Engineer: The target is the addiction module antidote protein, HigA family, from Gammaproteobacteria.

Target sequence: MTLVRSNKLPATHPGLIFKKRILEAHDLTVSEAAKKMHINRPHLNNFSTGKVSVTVPLAMKLEKSTGISAGFWLNLQKTYDLFINRNLIIDCEPLFNLKTA

Starting nanobody sequence: EVQLVESGGRLVRTGGSLRLSCAASGFTSSFEIMGWFRQAPGKEREVVAAIDFTGDFTWHADFVKGRFTISRDNAKNTVYLQMNSLKPEDTAVYYCAAVAGLPSGRGGGYSDYWGQGTQVTVSS

A model of the two together, with the target as the first chain:
Amino acid sequence: MTLVRSNKLPATHPGLIFKKRILEAHDLTVSEAAKKMHINRPHLNNFSTGKVSVTVPLAMKLEKSTGISAGFWLNLQKTYDLFINRNLIIDCEPLFNLKTA
Amino acid sequence: EVQLVESGGRLVRTGGSLRLSCAASGFTSSFEIMGWFRQAPGKEREVVAAIDFTGDFTWHADFVKGRFTISRDNAKNTVYLQMNSLKPEDTAVYYCAAVAGLPSGRGGGYSDYWGQGTQVTVSS
């Protein structure tokens, strides 16, 4: 099995993807999308510019409003978060002898 | 069974060009990110370029900027690395890598896939 984490691949904030593929691709303004999604416009704007993370409630609204699953949005956020924290020093010890698997 | 298969690595002269391909098989969903790493003898593996699942967002390392271009064909689930103006320091094994946010990683899994690598050798 070759499941080696590739957390060094540059990742894009899901909000920027939302802006490009949802808003721009469908000629929607942040205002129009916020009205239809029943979400605070400044909050959606902050998401679309990469300033706030995908939460479960946001992911569920994104699923209903875009047809792209909530799980996919959450995975985009996870991937982005792991990338931007890739150099974080983690102070801990292994719980047991770790073997390559 | 998911596999990433690189192709296109070979010996080329300084100043030459080469196109690497990475085809994904056994996987029908889009990868969130695909990209290329390289590893020269005695060095750590380093990211060369990456591209998101839409193809709209690309990244290139500074040491290849202007010379290498990553692209993808979503219909073929294939990523390419166009390598121009090759230098001897570009000699390395080039690895395709992909990130998928699949539930097969069991809801919390960060699932990465790696190819076996393709050798690129740039002669003086």

Analyst: All structures and outcomes here are computed predictions, with no measurement behind them.

Engineer: With residues numbered sequentially along each chain, what does p.Asp56Lys in the binder's CDR2 do?

Analyst: It ranks lower than the start, which remains our reference, the best design so far. Asp56 lies against target Lys20 and forms a salt bridge with target Arg21. The mutant has no reliable pose, plausibly because lysine brings a positive charge up to two others.

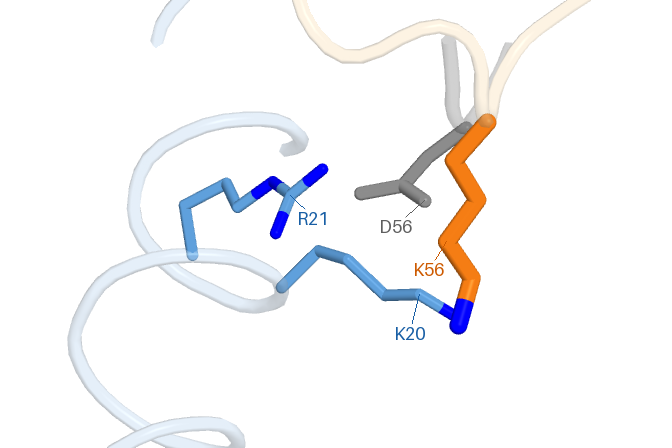
Binder p.Asp56Lys is overlaid on the earlier pose, with the old side chain gray, the new one orange, and target Lys20 and Arg21 blue. Dashes in these pictures mark polar contacts in a single prediction; a bond that most other predictions lack is treated as absent in the text.

Engineer: How about p.Tyr110Arg in CDR3?

Analyst: It ranks about level, so the reference stays. Tyr110 touches target Arg5, Asn7, Lys78, Thr79 and Leu82, with hydrogen bonds to Arg5 and Ser6. Arginine keeps only Leu82, the pose shifts, and binder Asp112 loses some contact with target Arg5 and Ser6. Those interactions therefore seem dispensable.

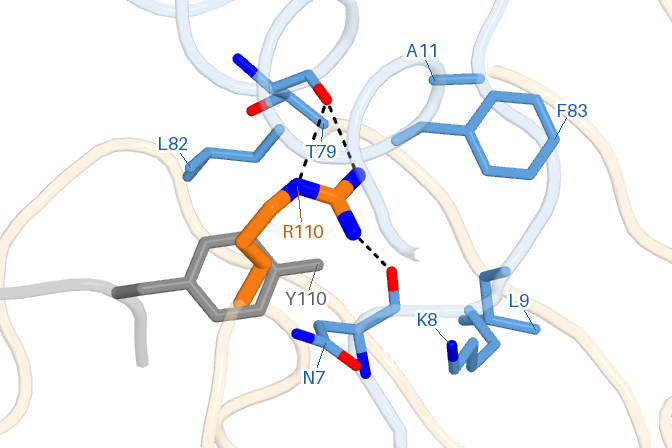
Binder p.Tyr110Arg is shown near target Lys8, Thr79 and Leu82, with the old binder overlaid on the new pose.

Engineer: And p.Glu32Asn in CDR1?

Analyst: The calculation has no real preference, and the mutation is not kept. Glu32 rests against target Phe72, Asn75 and Leu76 and hydrogen-bonds to Thr79. Asparagine retains Leu76 and the Thr79 bond and bonds to the Asn75 backbone, while some CDR3 contacts disappear. A negative charge appears unnecessary here.

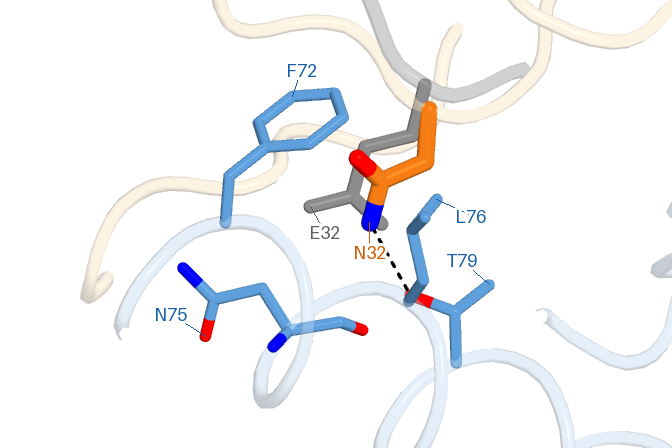
Binder p.Glu32Asn appears with target Phe72, Asn75, Leu76 and Thr79.

Engineer: What happens with p.Thr54Gln, p.Asp56Tyr and p.Gly109Asp together?

Analyst: This design underperforms in silico. In the reference, CDR2's Thr54 and Asp56 both engage target Arg21, and the backbone of CDR3's Gly109 bonds to target Lys78. The mutant cannot be placed with confidence, and no single mutation can be blamed.

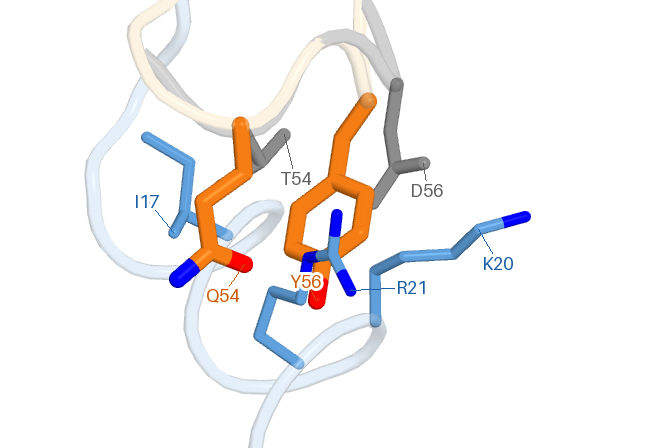
Binder p.Asp56Tyr and p.Thr54Gln are overlaid on the earlier pose beside target Ile17, Lys20 and Arg21.

Engineer: What about p.Thr54Val, p.Ala98Thr and p.Tyr113Phe?

Analyst: The combination is disfavored by the calculation. Thr54 meets target Arg21 through packing and a backbone hydrogen bond, while in CDR3 Ala98 grazes target Leu9 and Tyr113 touches target Leu3. With no dependable pose for the mutant, the contacts do not explain the decline.

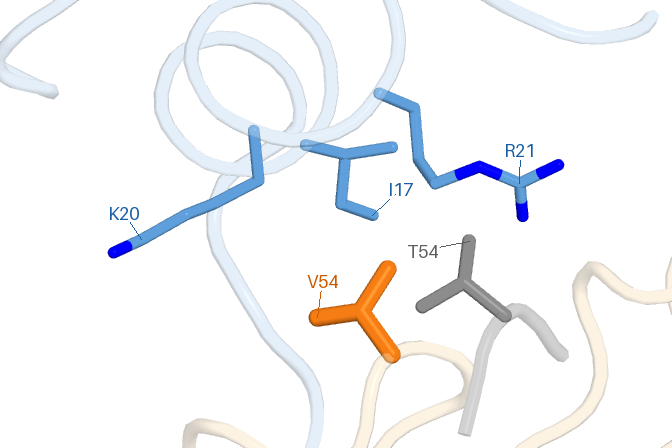
Binder p.Thr54Val is shown with target Ile17, Lys20 and Arg21.

Engineer: How does a design with p.Asp56Phe, p.Val99Leu and p.Tyr110Leu fare?

Analyst: It is inferior by the score, and its pose is uncertain. It removes the salt bridge to target Arg21, replaces the broadly contacting Tyr110 ring, and enlarges CDR3's Val99, which skims target Ser6, Leu9 and Thr79. This design alone cannot separate those effects.

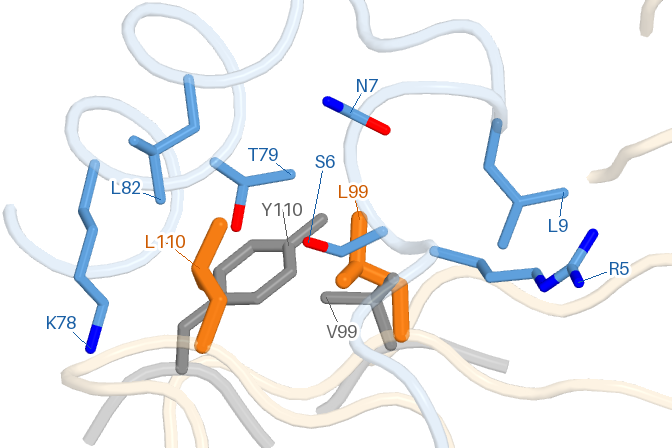
Binder p.Tyr110Leu and p.Val99Leu appear near target Arg5, Leu9, Thr79 and Leu82.

Engineer: And p.Tyr110Leu alone?

Analyst: It ranks higher and becomes the reference. The pose shifts: leucine keeps target Thr79 and Leu82 and adds Lys8, giving up tyrosine's hydrogen bonds. Binder Phe37 gains target Asn7, while binder Gly109 and Asp112 lose contacts. A compact hydrophobic side chain may sit better against this helix. The preceding decline thus seems to involve p.Asp56Phe, p.Val99Leu or both.

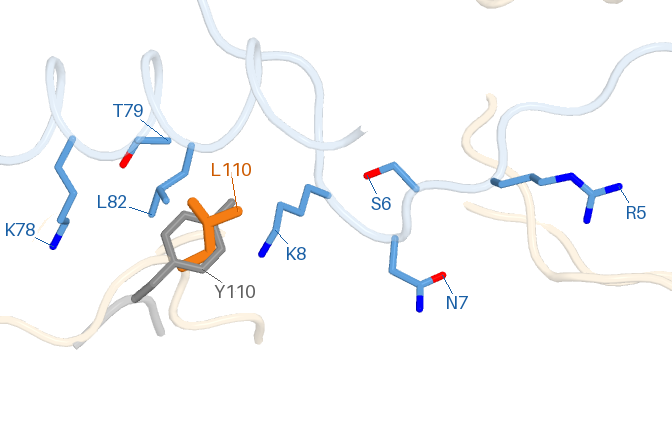
Binder p.Tyr110Leu is shown among target Arg5, Lys8, Lys78, Thr79 and Leu82.

Engineer: What does p.Phe53Ile do in CDR2?

Analyst: It is predicted to weaken binding greatly. Phe53 nestles against target Ile17, Phe72 and Leu76, a hydrophobic patch on the helices, and the mutant has no trustworthy pose. Isoleucine is also hydrophobic, so the ring's reach and flat shape probably matter.

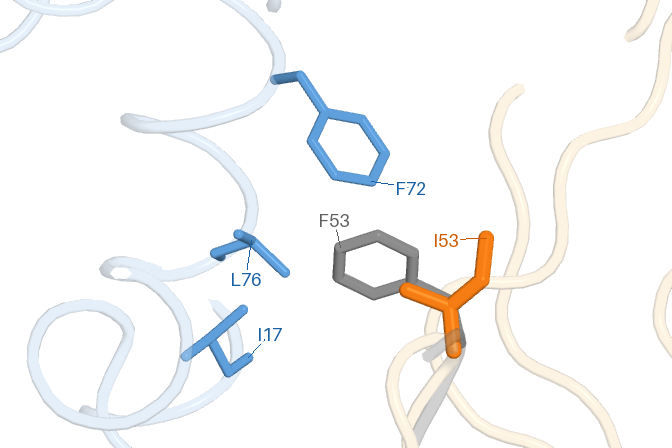
Binder p.Phe53Ile is overlaid on the earlier pose with target Ile17, Phe72 and Leu76.

Engineer: And p.Ser104Tyr in CDR3?

Analyst: That ranks lower. Neither side chain makes a consistent target contact, but binder Leu110 loses target Thr79 and Leu82. The effect may be indirect, with the bulky ring changing how the loop lies.

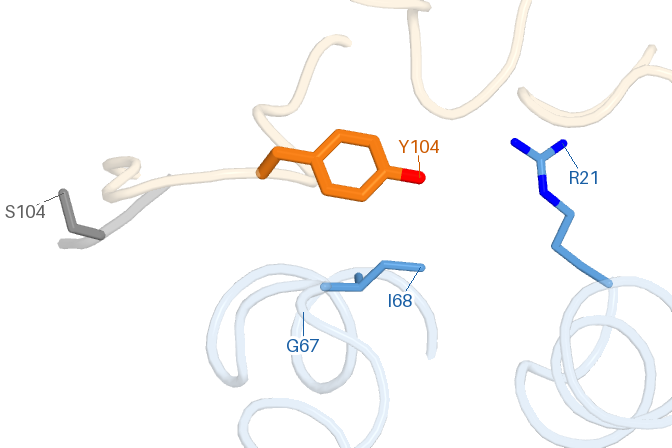
Binder p.Ser104Tyr appears with target Arg21, Gly67 and Ile68, with the old binder overlaid on the new pose.

Engineer: What comes of p.Glu32Thr, p.Ile33His and p.Asp56Phe together?

Analyst: This design outperforms the reference in silico by a wide margin and replaces it. In CDR1, Thr32 preserves glutamate's contacts with a shorter, neutral side chain. Where Ile33 touches target Leu9 and Ala11, His33 touches Ala11 and Thr79 and hydrogen-bonds to the Thr12 backbone. Phe56 trades the salt bridge for packing against target Lys20 and Arg21, whose long side chains can suit an aromatic face.

Elsewhere, binder Asp52 gains target Ile17, binder Leu110 exchanges target Leu82 for Asn75, and binder Thr54 loses its backbone bond. The credit belongs to the mutations as a set.

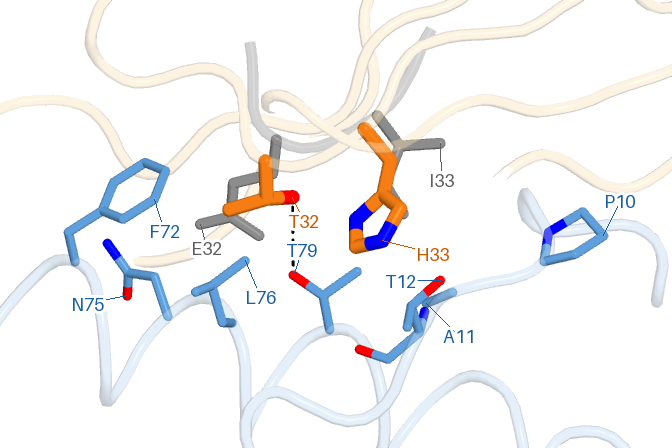
Binder p.Glu32Thr and p.Ile33His are shown near target Ala11, Thr12, Phe72 and Thr79.

Engineer: From there, what about p.Thr32Asn, p.His33Val and p.Phe53Tyr?

Analyst: They are strongly disfavored by the calculation. Asn32 keeps the bond to target Thr79 but loses Phe72. Val33 touches only target Leu9 and cannot supply histidine's hydrogen bond. Tyr53 retains the hydrophobic patch and reaches target Arg21, which binder Phe56 loses. Losing histidine's bond or bringing a hydroxyl to that patch could be costly, despite new hydrogen bonds elsewhere.

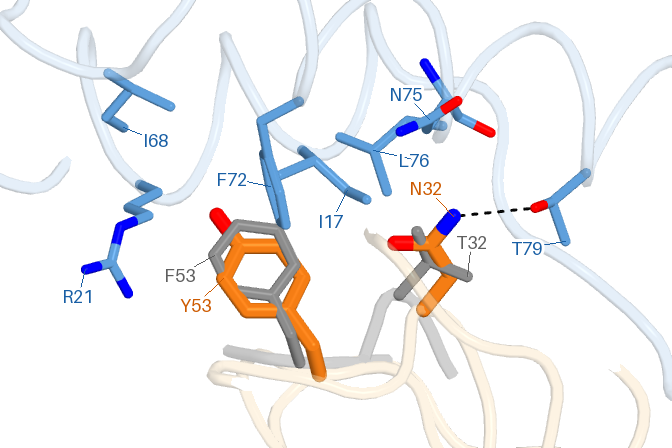
Binder p.Thr32Asn and p.Phe53Tyr appear with target Ile17, Arg21, Phe72, Leu76 and Thr79.

Engineer: How do p.Gly35Trp, p.Phe57Tyr and p.Leu110Ser fare?

Analyst: The design ranks far lower, with no credible pose. In the reference, CDR1's Gly35 brushes target Leu9, CDR2's Phe57 covers target Thr12, Leu16, Ile17 and Lys20, and Leu110 meets target Asn75, Lys78 and Thr79. Crowding at 35, added polarity at 57 or lost packing at 110 could each contribute.

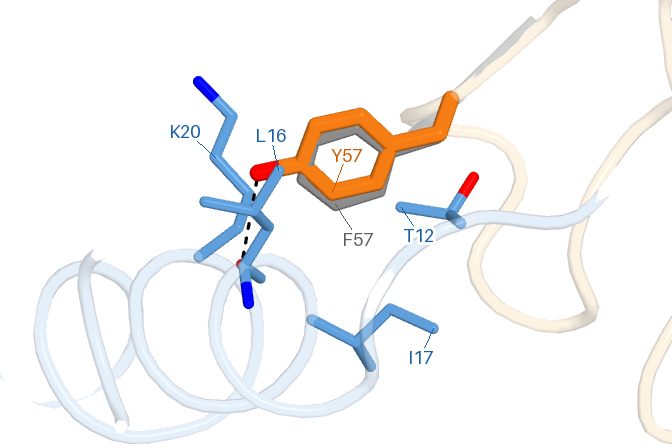
Binder p.Phe57Tyr is shown with target Thr12, Leu16, Ile17 and Lys20.

Engineer: What about p.Phe31Ile in CDR1?

Analyst: It is superior by the score and is carried forward in the reference. Both side chains only graze target Phe72, and binder Val99 loses its packing with target Leu9. The contacts do not explain the gain.

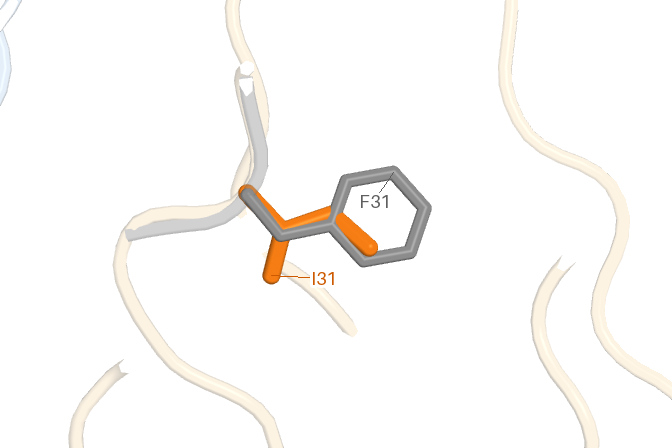
Binder p.Phe31Ile is shown with no target residue near enough to draw.

Engineer: And p.His33Ala?

Analyst: It is predicted to weaken binding. Alanine gives up the packing against target Ala11 and Thr79 and the bond to the Thr12 backbone, leaving faint contact with Leu9 and Thr79. As a lone mutation, it suggests that histidine's reach, hydrogen bond or both contribute.

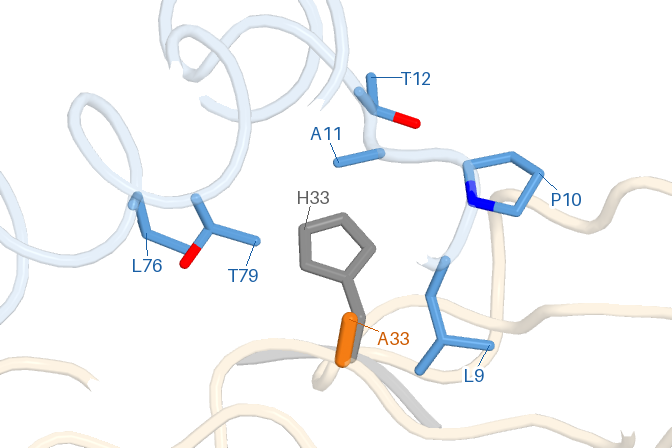
Binder p.His33Ala appears near target Leu9, Ala11, Thr12 and Thr79.

Engineer: What happens with p.Gly35Ile, p.Phe57Glu and p.Ala98Phe?

Analyst: The design underperforms badly in silico and cannot be reliably placed. Gly35 and Ala98 both lie just within reach of target Leu9, where larger residues may not fit. Glu57 also replaces a ring with a charge beside hydrophobic target Leu16 and Ile17. Any of these could be responsible.

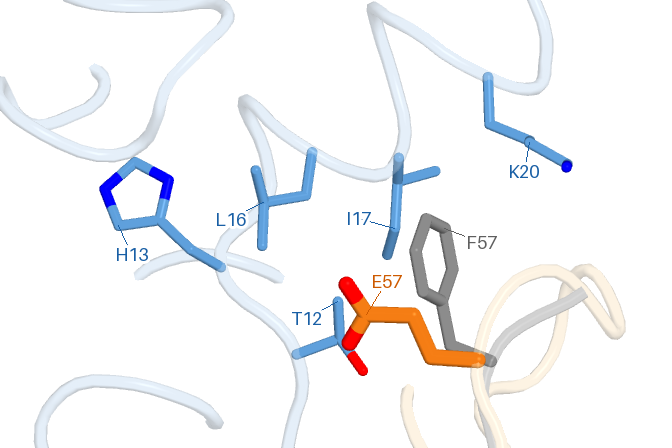
Binder p.Phe57Glu is overlaid on the earlier pose near target Thr12, Leu16, Ile17 and Lys20.

Engineer: And p.Ala50Trp, p.Leu110Ser and p.Asp112Gln?

Analyst: Together they are far inferior by the score. CDR2's Ala50 touches target Leu9 and Pro10, whereas tryptophan keeps only Pro10. Ser110 swaps leucine's helix packing for a hydrogen bond to target Lys78, and Gln112 loses the salt bridge that Asp112 now makes with target Lys8. Binder Thr32 and Phe56 also lose contacts, suggesting a widespread disturbance.

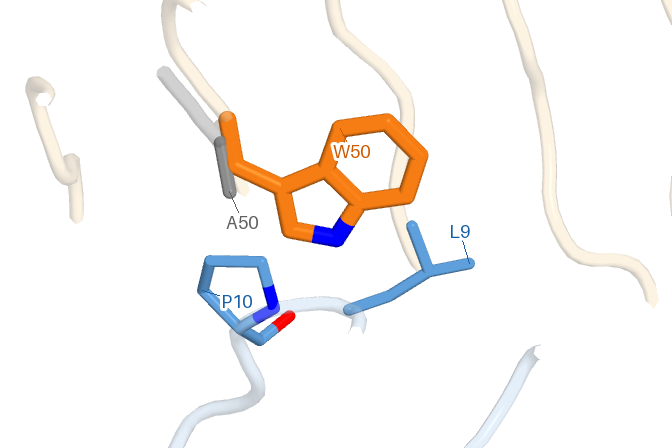
Binder p.Ala50Trp is shown with target Leu9 and Pro10.

Engineer: How does p.Leu110His compare?

Analyst: It ranks lower. Leucine lies along target Asn75, Lys78 and Thr79, while histidine merely skims Lys8. Binder His33 also loses target Thr79, though binder Val99 regains target Leu9. The polar ring seems a poorer match for this helical surface than leucine.

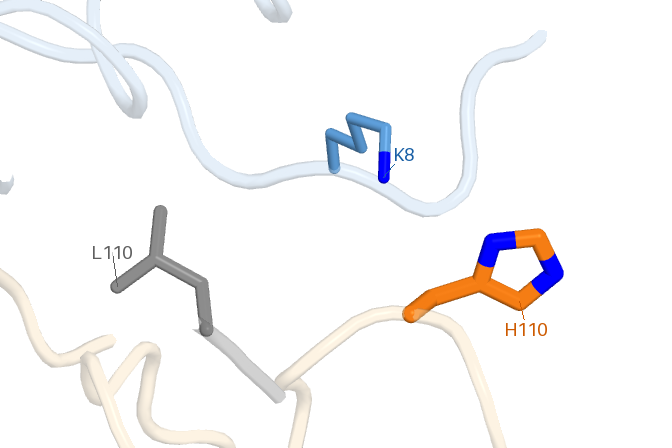
Binder p.Leu110His appears near target Lys8, with the old binder overlaid on the new pose.

Engineer: What about p.Thr32His, p.Gly35Ala and p.Gly109Ile?

Analyst: The calculation strongly disfavors them and yields no dependable pose. Thr32 fits against target Phe72, Asn75 and Leu76 and bonds to Thr79, while Gly35 and Gly109 lightly touch target Leu9 and Lys78, respectively. Each mutation adds bulk, so crowding or lost glycine flexibility is plausible, but no cause is isolated.

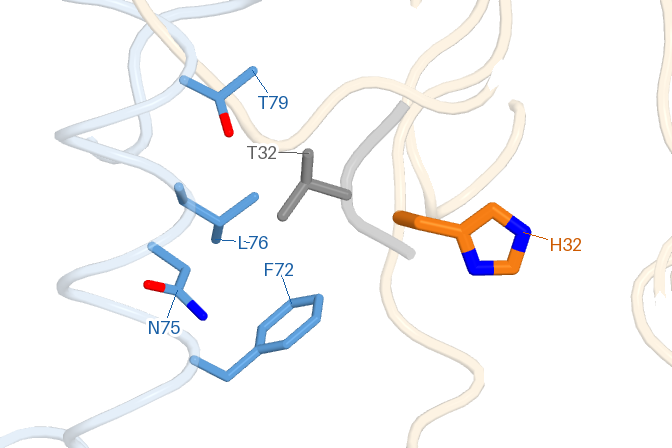
Binder p.Thr32His is overlaid on the earlier pose with target Phe72, Asn75, Leu76 and Thr79.

Engineer: Which design is best overall?

Analyst: The one carrying p.Phe31Ile, p.Glu32Thr, p.Ile33His, p.Asp56Phe and p.Tyr110Leu. It ranks far higher than the start, and its interface is predicted with confidence.

Its sequence: EVQLVESGGRLVRTGGSLRLSCAASGFTSSITHMGWFRQAPGKEREVVAAIDFTGFFTWHADFVKGRFTISRDNAKNTVYLQMNSLKPEDTAVYYCAAVAGLPSGRGGGLSDYWGQGTQVTVSS

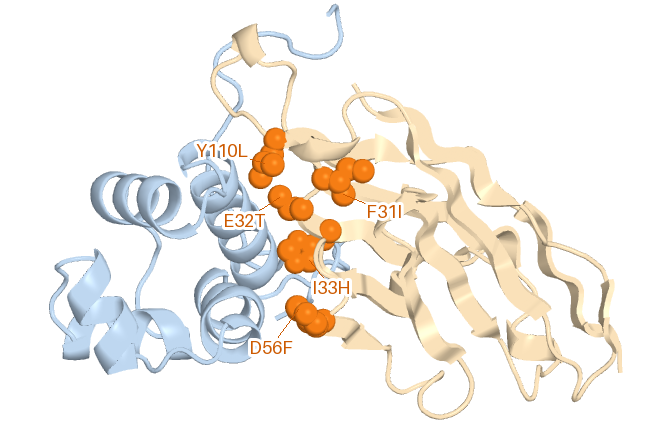
The whole final complex shows the target pale blue and the binder pale orange, with side chains that differ from the start as orange spheres.

Engineer: What does this target want from a binder?

Analyst: The predictions favor an aromatic CDR2 face: binder Phe53 on target Ile17, Phe72 and Leu76, binder Phe57 beside target Leu16 and Ile17, and binder Phe56 against target Lys20 and Arg21. In CDR1, they favor side chains that both pack and hydrogen-bond, with Thr32 reaching target Thr79 and His33 the target Thr12 backbone. Ile31 is also preferred, for unclear reasons. In CDR3, they favor aliphatic Leu110 along the helix bearing target Thr79, with Asp112 paired to target Lys8. Of these contacts, those of Phe53, His33 and Leu110 have the firmest support, from single mutations.

The predictions argue against isoleucine at binder position 53, lysine at 56, tyrosine at 104, histidine at 110 and trimming 33 to alanine. Added bulk at 35, 50, 98 or 109 and more polar residues at 57 also look unfavorable, though that evidence comes only from combined mutations.